Shaping a minibinder against a Rhodococcus DUF3558 protein

The starting design is a 94-residue minibinder that lays two helices against a DUF3558 domain-containing protein from Rhodococcus. Nothing here is measured: structures and outcomes alike are computed predictions.

Target sequence: MRSSSDPLRPAVRATCLLAATVVLAGCGSGGGSDTDPAAATTTSVPAQPGAFVGECGSLTDAEVYERAGIAGLTPVSRNGIKCRWEADGGERYVMFTWYRGSPIDRERSVAKGIGHEVHDLEIAGHRGFSSQNVGFCEVALGTGSDFVHWLVRYGTGSAPSDPCEAPTALGRLTLEKAK

Starting binder sequence: RVRMRVKFDDGELSEEDEEEIEDNLEYYQERYEIYLEEAPFPKGGKPTPKQRRKYKRIRKFLAKYYKEDLADWVSEEFGDTTLTNFRVEYEEDD

The two are predicted to dock like this:
Amino acid sequence: MRSSSDPLRPAVRATCLLAATVVLAGCGSGGGSDTDPAAATTTSVPAQPGAFVGECGSLTDAEVYERAGIAGLTPVSRNGIKCRWEADGGERYVMFTWYRGSPIDRERSVAKGIGHEVHDLEIAGHRGFSSQNVGFCEVALGTGSDFVHWLVRYGTGSAPSDPCEAPTALGRLTLEKAK
Amino acid sequence: RVRMRVKFDDGELSEEDEEEIEDNLEYYQERYEIYLEEAPFPKGGKPTPKQRRKYKRIRKFLAKYYKEDLADWVSEEFGDTTLTNFRVEYEEDD
């Protein structure tokens, strides 16, 4: 049957190639298709900071509590670009970080590398990703050369079936307020 | 607590460049700690051999990834500067 248990090997030998020569050199010179003019003209400056994101993403403690689904959260740190709320002695927590000048793709790669389930997403025109594991989700959303990052860890207690719902909602509100 | 200790072969790093490198190290250290919390040790329990192996793999992967990412970033951003030593220290909390 075609469903033999060979899915484990297919790529290894295929890397041999394409022995057939692919004319790789010419592709670069065809860069003329490159410039979809509409998009290119809107990014005339080098990487610039995104819109201003206030303390804790401009969210109040109440707005965080309302969306997190974790009882007993209290703020434990706040320093302008990083905010953290904890419950149950820190076993459950919510964290906001505004990463300035950091490449969001680096964080995406780490999440994939440690085995998290990663999905691309877009909120209010900002591209990003979610990264989840059991009882854990983080959402990162690009803002110019920066990104905002919301993380919720549910710990050993009951976690929702979709742990990314809360950090996604927090991220959406952050972006709505940044305008 | 995780600390990343680094050394560079000298390029011409300004104070601004050194601050940017330190900011990246703080970011790496925090992310490393967060991902280690996902090591599957129940609090108060002894880890199984499988859990210990997973924990070691995660530590090894994170250390390697951040070392390579820092090395690449420094080489691209600062030209003549090369990361020559990188190690992760796990400090005991009291």

Binder helix 1 crosses the target's sheet. Its E30 pairs with target K82, R31 bridges target E107 and E138, and I34 rests on target M95, F136 and L151, while Y35 sits where the sheet meets a target helix. Binder helix 2 covers that helix, with F61, L62, Y65 and Y66 spread over target R106 to I114.

Round 1. For E38Q with E68D, the model expects binding to rise. Binder Q38 keeps the glutamate's contact with target F136 and, in a shifted pose, adds target H116 and a backbone hydrogen bond with N133. Binder residue 68 has no stable partner in either form, so the neutral amide is the likelier contributor, though it is not tested alone. This becomes the current lead.

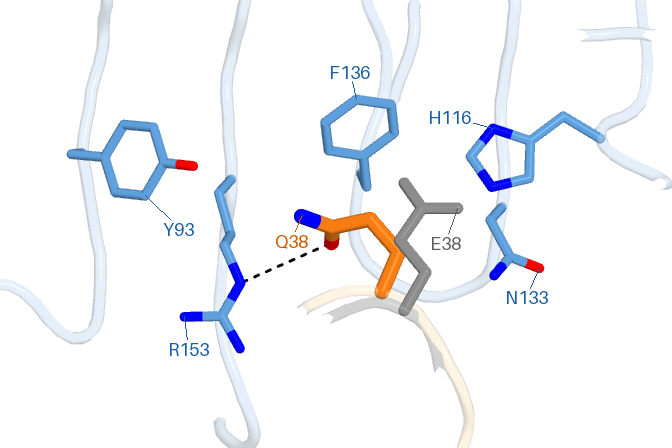
E38Q near target H116, N133 and F136, with the old side chain gray, the new one orange and target residues blue. These views use one predicted model apiece and draw its polar contacts as dashes; a bond that most other predictions lack is treated as absent in the text.

Round 2. Putting Y35N and Y65L into the binder greatly weakens predicted binding. Binder Y35 lies against target V110, I114 and H116 and hydrogen-bonds to E138, while binder Y65 bonds to the backbone of target R106. The variant cannot be placed reliably; plausibly asparagine is too short and leucine misses the ring and hydroxyl.

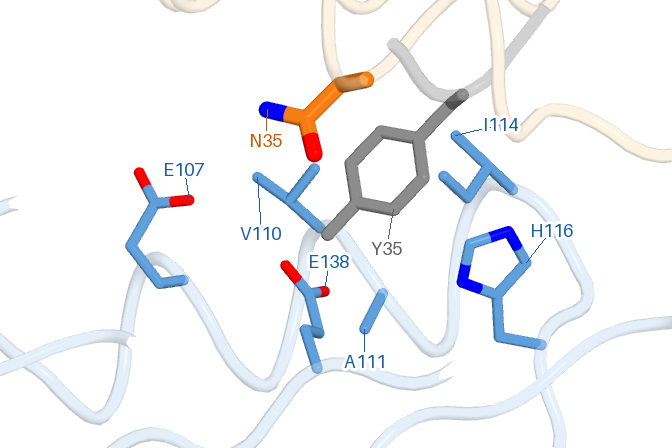
Y35N among target V110, I114, H116 and E138.

Round 3. As for Y27L, D69A and E77N, the binder ends up binding better in the model. The pose moves, and binder L27 trades the tyrosine's hydrogen bond to target E107 for broader packing across target I81, T97 and Y99. Binder A69 still touches target R106, without the salt bridge. Binder N77, unengaged as glutamate, bonds to the backbone of target G101, and binder W73 to that of target R100. These gains may outweigh the lost bonds, and all three changes join the current lead.

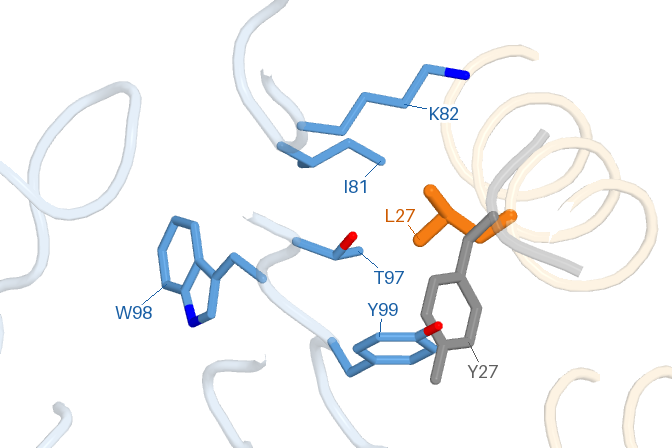
Y27L beside target I81, T97 and Y99.

Round 4. Applied to the current lead, Y35G and Q38S are predicted to be highly detrimental. Binder S38 hydrogen-bonds to target H116 where the glutamine reached target R153, but binder G35 only grazes target I114. New polar contacts apparently cannot replace a well-seated ring, and glycine may also loosen the helix.

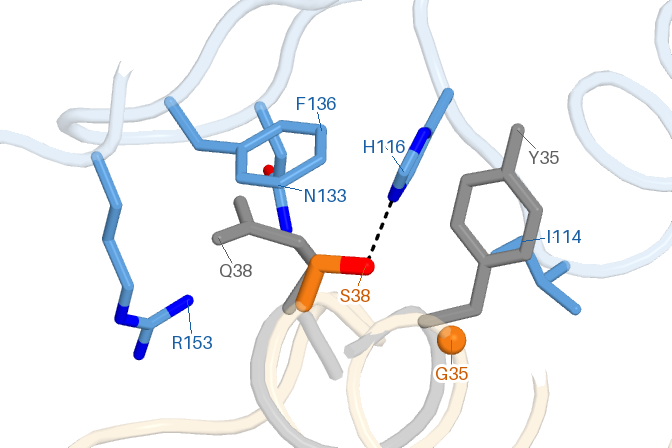
Y35G and Q38S with target I114, H116, N133 and F136.

Round 5. With E30P, Y35R and W73Y, modelled affinity drops far below the current lead's. No dependable pose emerges. The changes disturb the salt bridge to target K82, the aromatic packing around target I114 and the bond to target R100 all at once. Proline also tends to break helices, so blame is hard to assign.

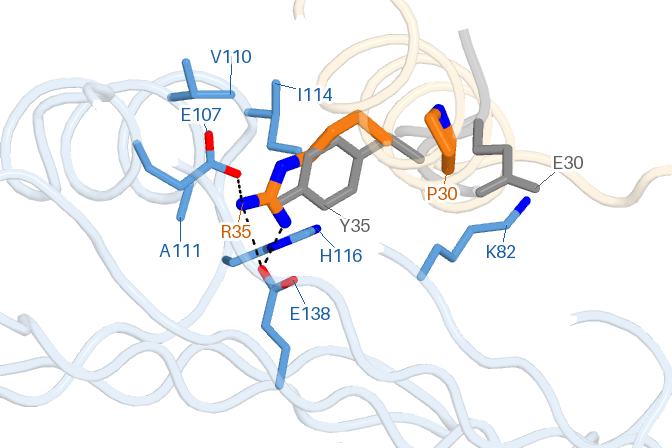
E30P and Y35R with target K82, V110, I114 and E138.

Round 6. For E12Q, R31P and Y66F, the model expects binding to fall sharply. Binder E12 is off the interface, but R31 bonds to target Y99, H149, E107 and E138, and binder Y66 to target E107. Neither proline nor phenylalanine can make those side-chain bonds, and proline probably distorts helix 1. The variant finds no convincing placement.

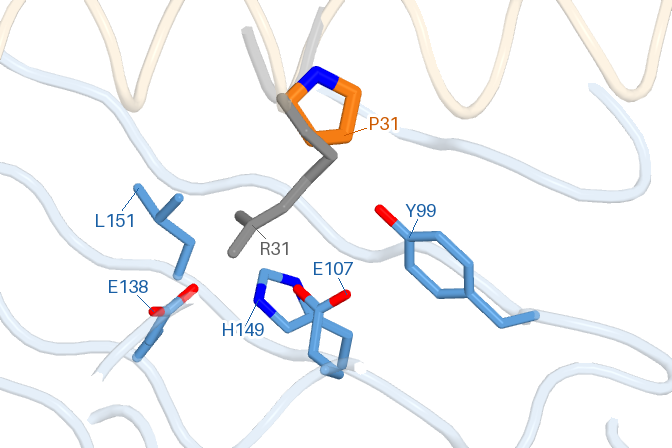
R31P facing target Y99, E107, E138 and H149.

Round 7. Introducing E26L and E76K weakens predicted binding. Binder residue 26 loses only a glancing touch on target K82. Binder K76 gives up the glutamate's salt bridge to target R106 and merely brushes target G101 and P103. Binder D72 takes over that arginine, but N77 loses its bond to the target loop, so the rearrangement may be the cost.

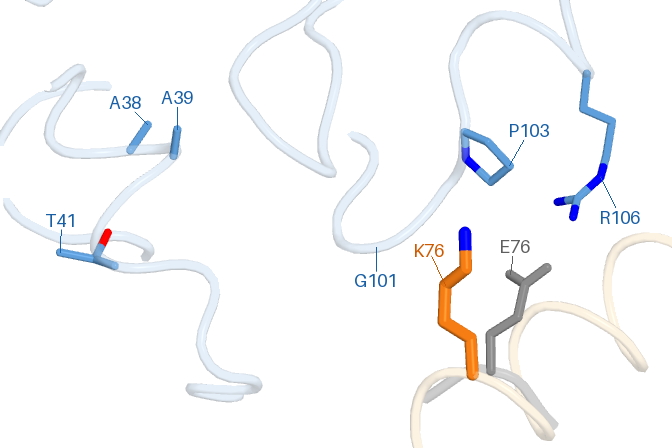
E76K near target G101, P103 and R106.

Round 8. As for P42A, Y65F and W73F, the binder is computed to bind worse. Binder residue 42 stays clear of the target. Binder F65 preserves the packing on target R106 and V110, but the new phenylalanines cannot donate hydrogen bonds to the backbone of target R106 and R100. I suspect these aromatics matter for their polar groups as well as their bulk.

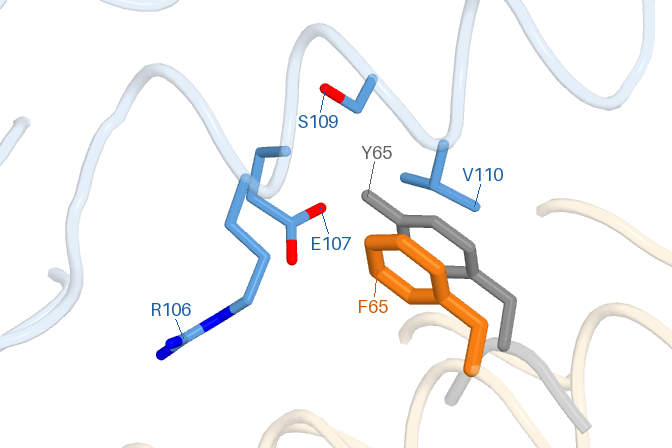
Y65F against target R106, S109 and V110.

Round 9. Together, E26G and R31V are predicted to harm binding. Binder V31 only skims target M95, Y99 and E107, and the arginine's hydrogen bonds and salt bridges are gone. Binder E26 has little contact to lose, although glycine and valine are both poorer helix formers, which could add to the penalty.

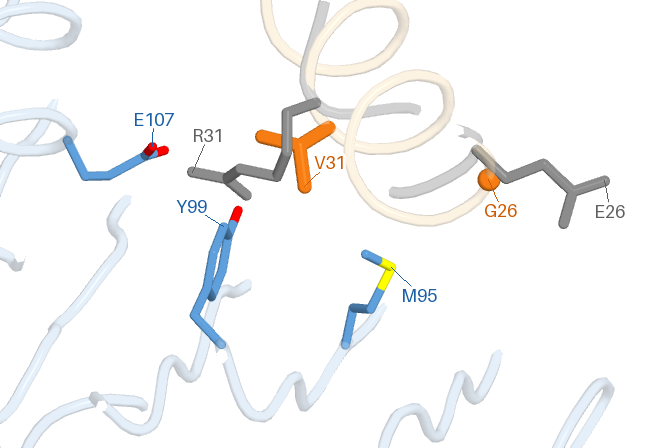
R31V and E26G with target M95, Y99 and E107.

Round 10. With F61M and E76D, expected affinity is lower than the current lead's. Binder M61 covers target G113 and I114, as the phenylalanine does, whereas the shorter D76 lets go of target R106. As in round 7, binder D72 steps in and N77 loses its loop bond; binder Y65 loses its hydrogen bond too. Reach may therefore matter at 76 as well as charge.

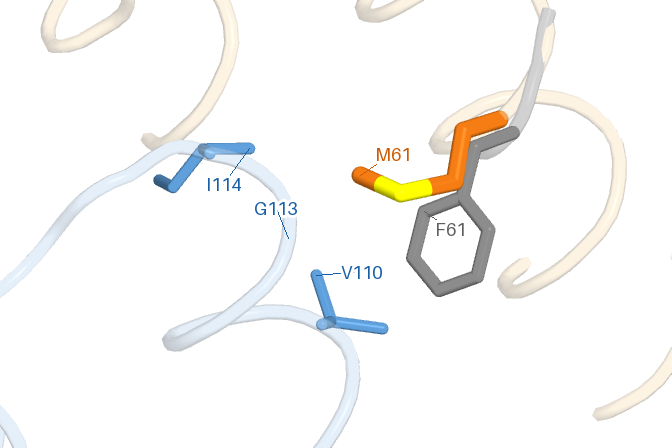
F61M over target V110, G113 and I114.

Round 11. For E30R, A69G and D80N, the model expects a steep fall in binding. There is no trustworthy pose to inspect. Binder E30 pairs with target K82, so an arginine would presumably be repelled, while glycine at 69 removes the methyl touching target R106 and may soften helix 2. Binder D80 has no regular target partner.

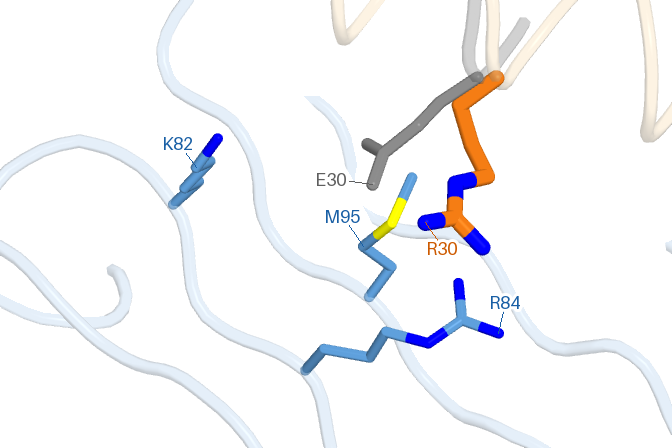
E30R near target K82, R84 and M95.

Round 12. Making D23I and R31E in the binder strengthens predicted binding. Binder I23 lightly touches target I81 and R100, where the aspartate has no lasting contact. Binder E31 keeps the hydrogen bond to target Y99, but now presents like charge to target E107 and E138, the arginine's former partners. Binder I34 gains target Y93, while binder Y66 loses target E107 and V110. The contacts do not really explain the gain. Both changes pass into the current lead.

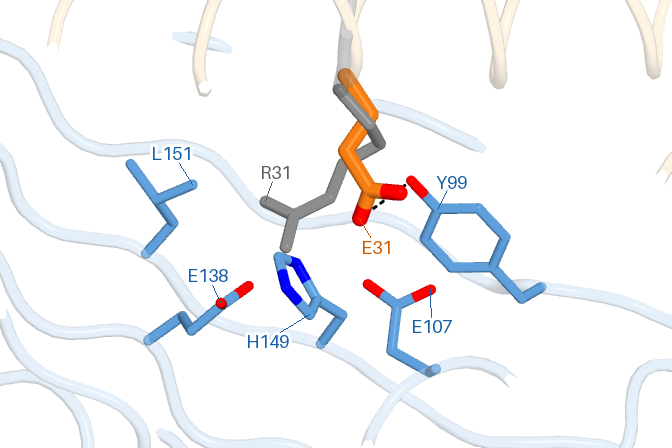
R31E facing target Y99, E107, E138 and H149.

Round 13. As for K43S, L62I and W73T, the binder ends up binding far worse in the prediction. In the current lead these residues meet target T156, I114 and the R100 backbone, respectively. The variant has no settled pose; shorter side chains at 43 and 73 and added beta-branching in helix 2 are possible causes.

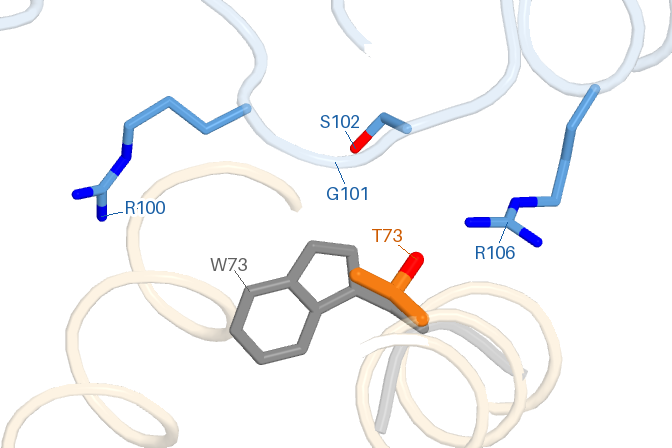
W73T beside target R100, G101, S102 and R106.

Round 14. Applied to this binder, N24Q and P42A are predicted to be about neutral. The longer binder Q24 just reaches target Y99, R100 and S102, and binder E20 gains a salt bridge to target R100, while A42 remains uninvolved. These peripheral contacts seem to add little, and neither change is kept.

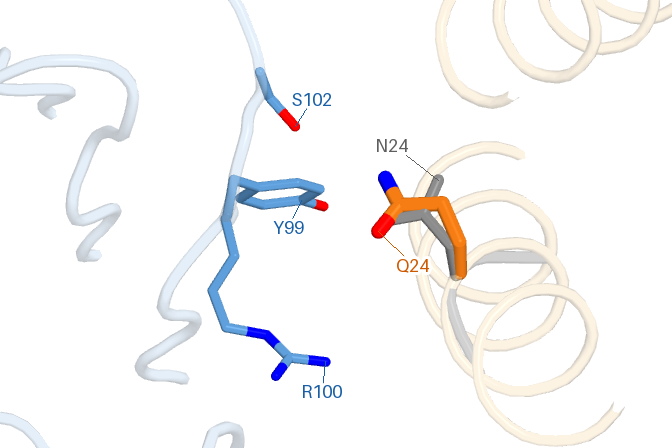
N24Q near target Y99, R100 and S102.

Round 15. With I58G and F78M, computed affinity decreases relative to the current lead. Binder residue 58 loses a faint contact with target I114, and M78 gains an equally faint one with target R13. New polar contacts appear elsewhere, so the interface offers no clear explanation; the binder's own fold may suffer.

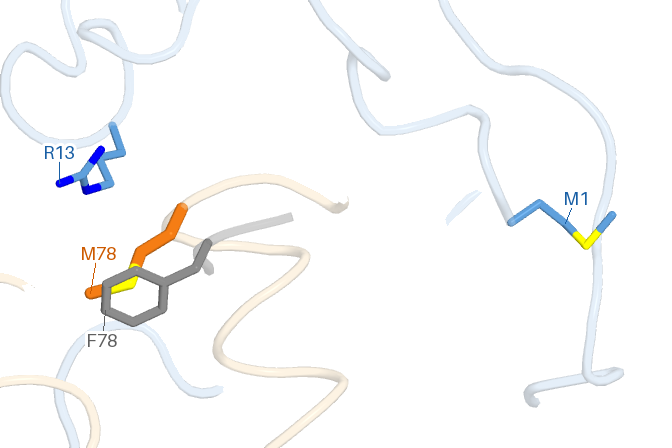
F78M with target M1 and R13.

Round 16. For R52L and S75E, the model expects binding to fall. Neither binder position holds a contact with the target before or after, and binder Y66 even regains target V110. The contacts leave this result unexplained.

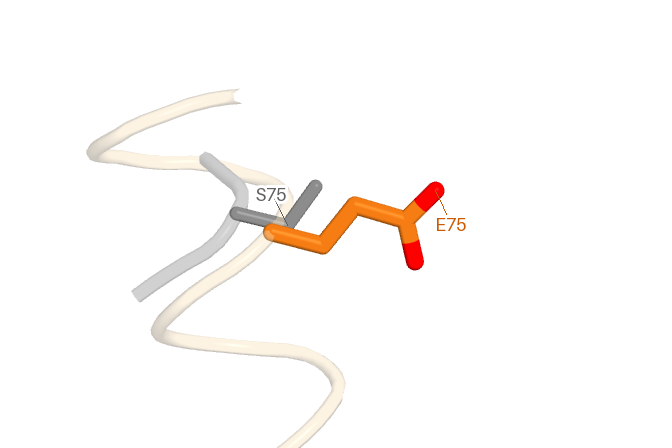
S75E, with no target residue close enough to draw.

Round 17. Combining Y35R, K43F and L62A severely weakens predicted binding. The model cannot dock this variant with confidence. Binder Y35 and L62 both cover target I114, which a charged arginine and a small alanine would probably do poorly. Binder K43's contact with target T156 is also at stake.

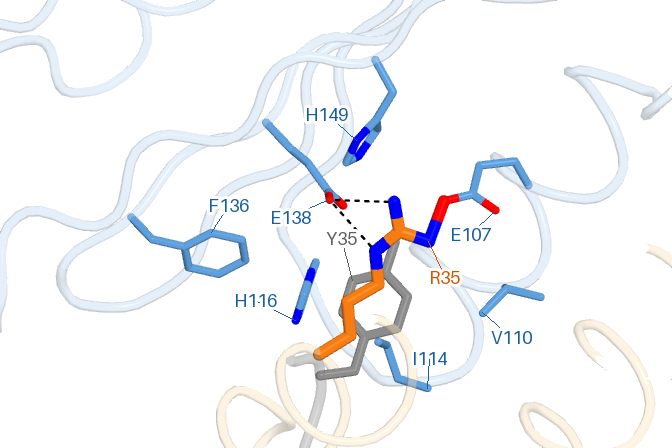
Y35R among target V110, I114, H116, F136 and E138.

The best design overall comes from round 12. It carries D23I, Y27L, R31E, E38Q, E68D, D69A and E77N, has a confidently modelled interface, and is predicted to bind far better than the start.

Final binder sequence: RVRMRVKFDDGELSEEDEEEIEINLELYQEEYEIYLEQAPFPKGGKPTPKQRRKYKRIRKFLAKYYKDALADWVSENFGDTTLTNFRVEYEEDD

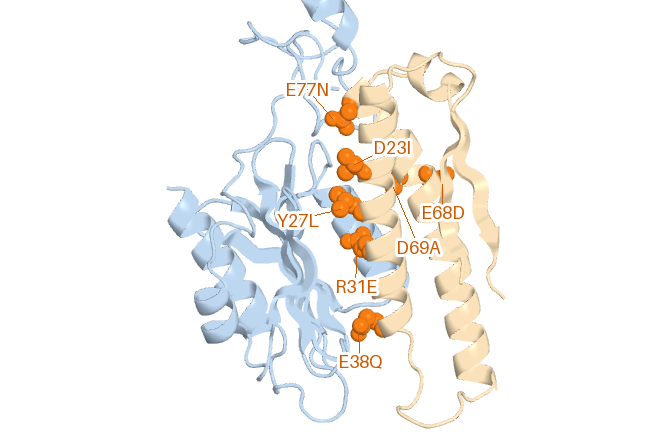
The final complex, with the target pale blue, the binder pale orange and side chains that differ from the start as orange spheres.

Every round combines changes, so preferences at single positions are inferences. On binder helix 1, the predictions favor tyrosine at 35, whose ring packs among target V110, I114, H116 and F136 while its hydroxyl can reach E138. Around it they favor aliphatic side chains at binder 27 and 34 on the sheet, glutamate at 30 for target K82 and R84, and glutamine at binder 38. Binder 31 seems to suit a long polar side chain that hydrogen-bonds to target Y99, as both arginine and glutamate do; positive charge is not required.

On binder helix 2, the predictions favor bulky hydrophobic residues at 61 and 62 over target I114, donors to the target backbone at binder Y65, W73 and N77, and glutamate at 76 to reach target R106. They argue against proline or glycine in these helices, positive charge at binder 30 or 76, and giving up the tyrosine at 35.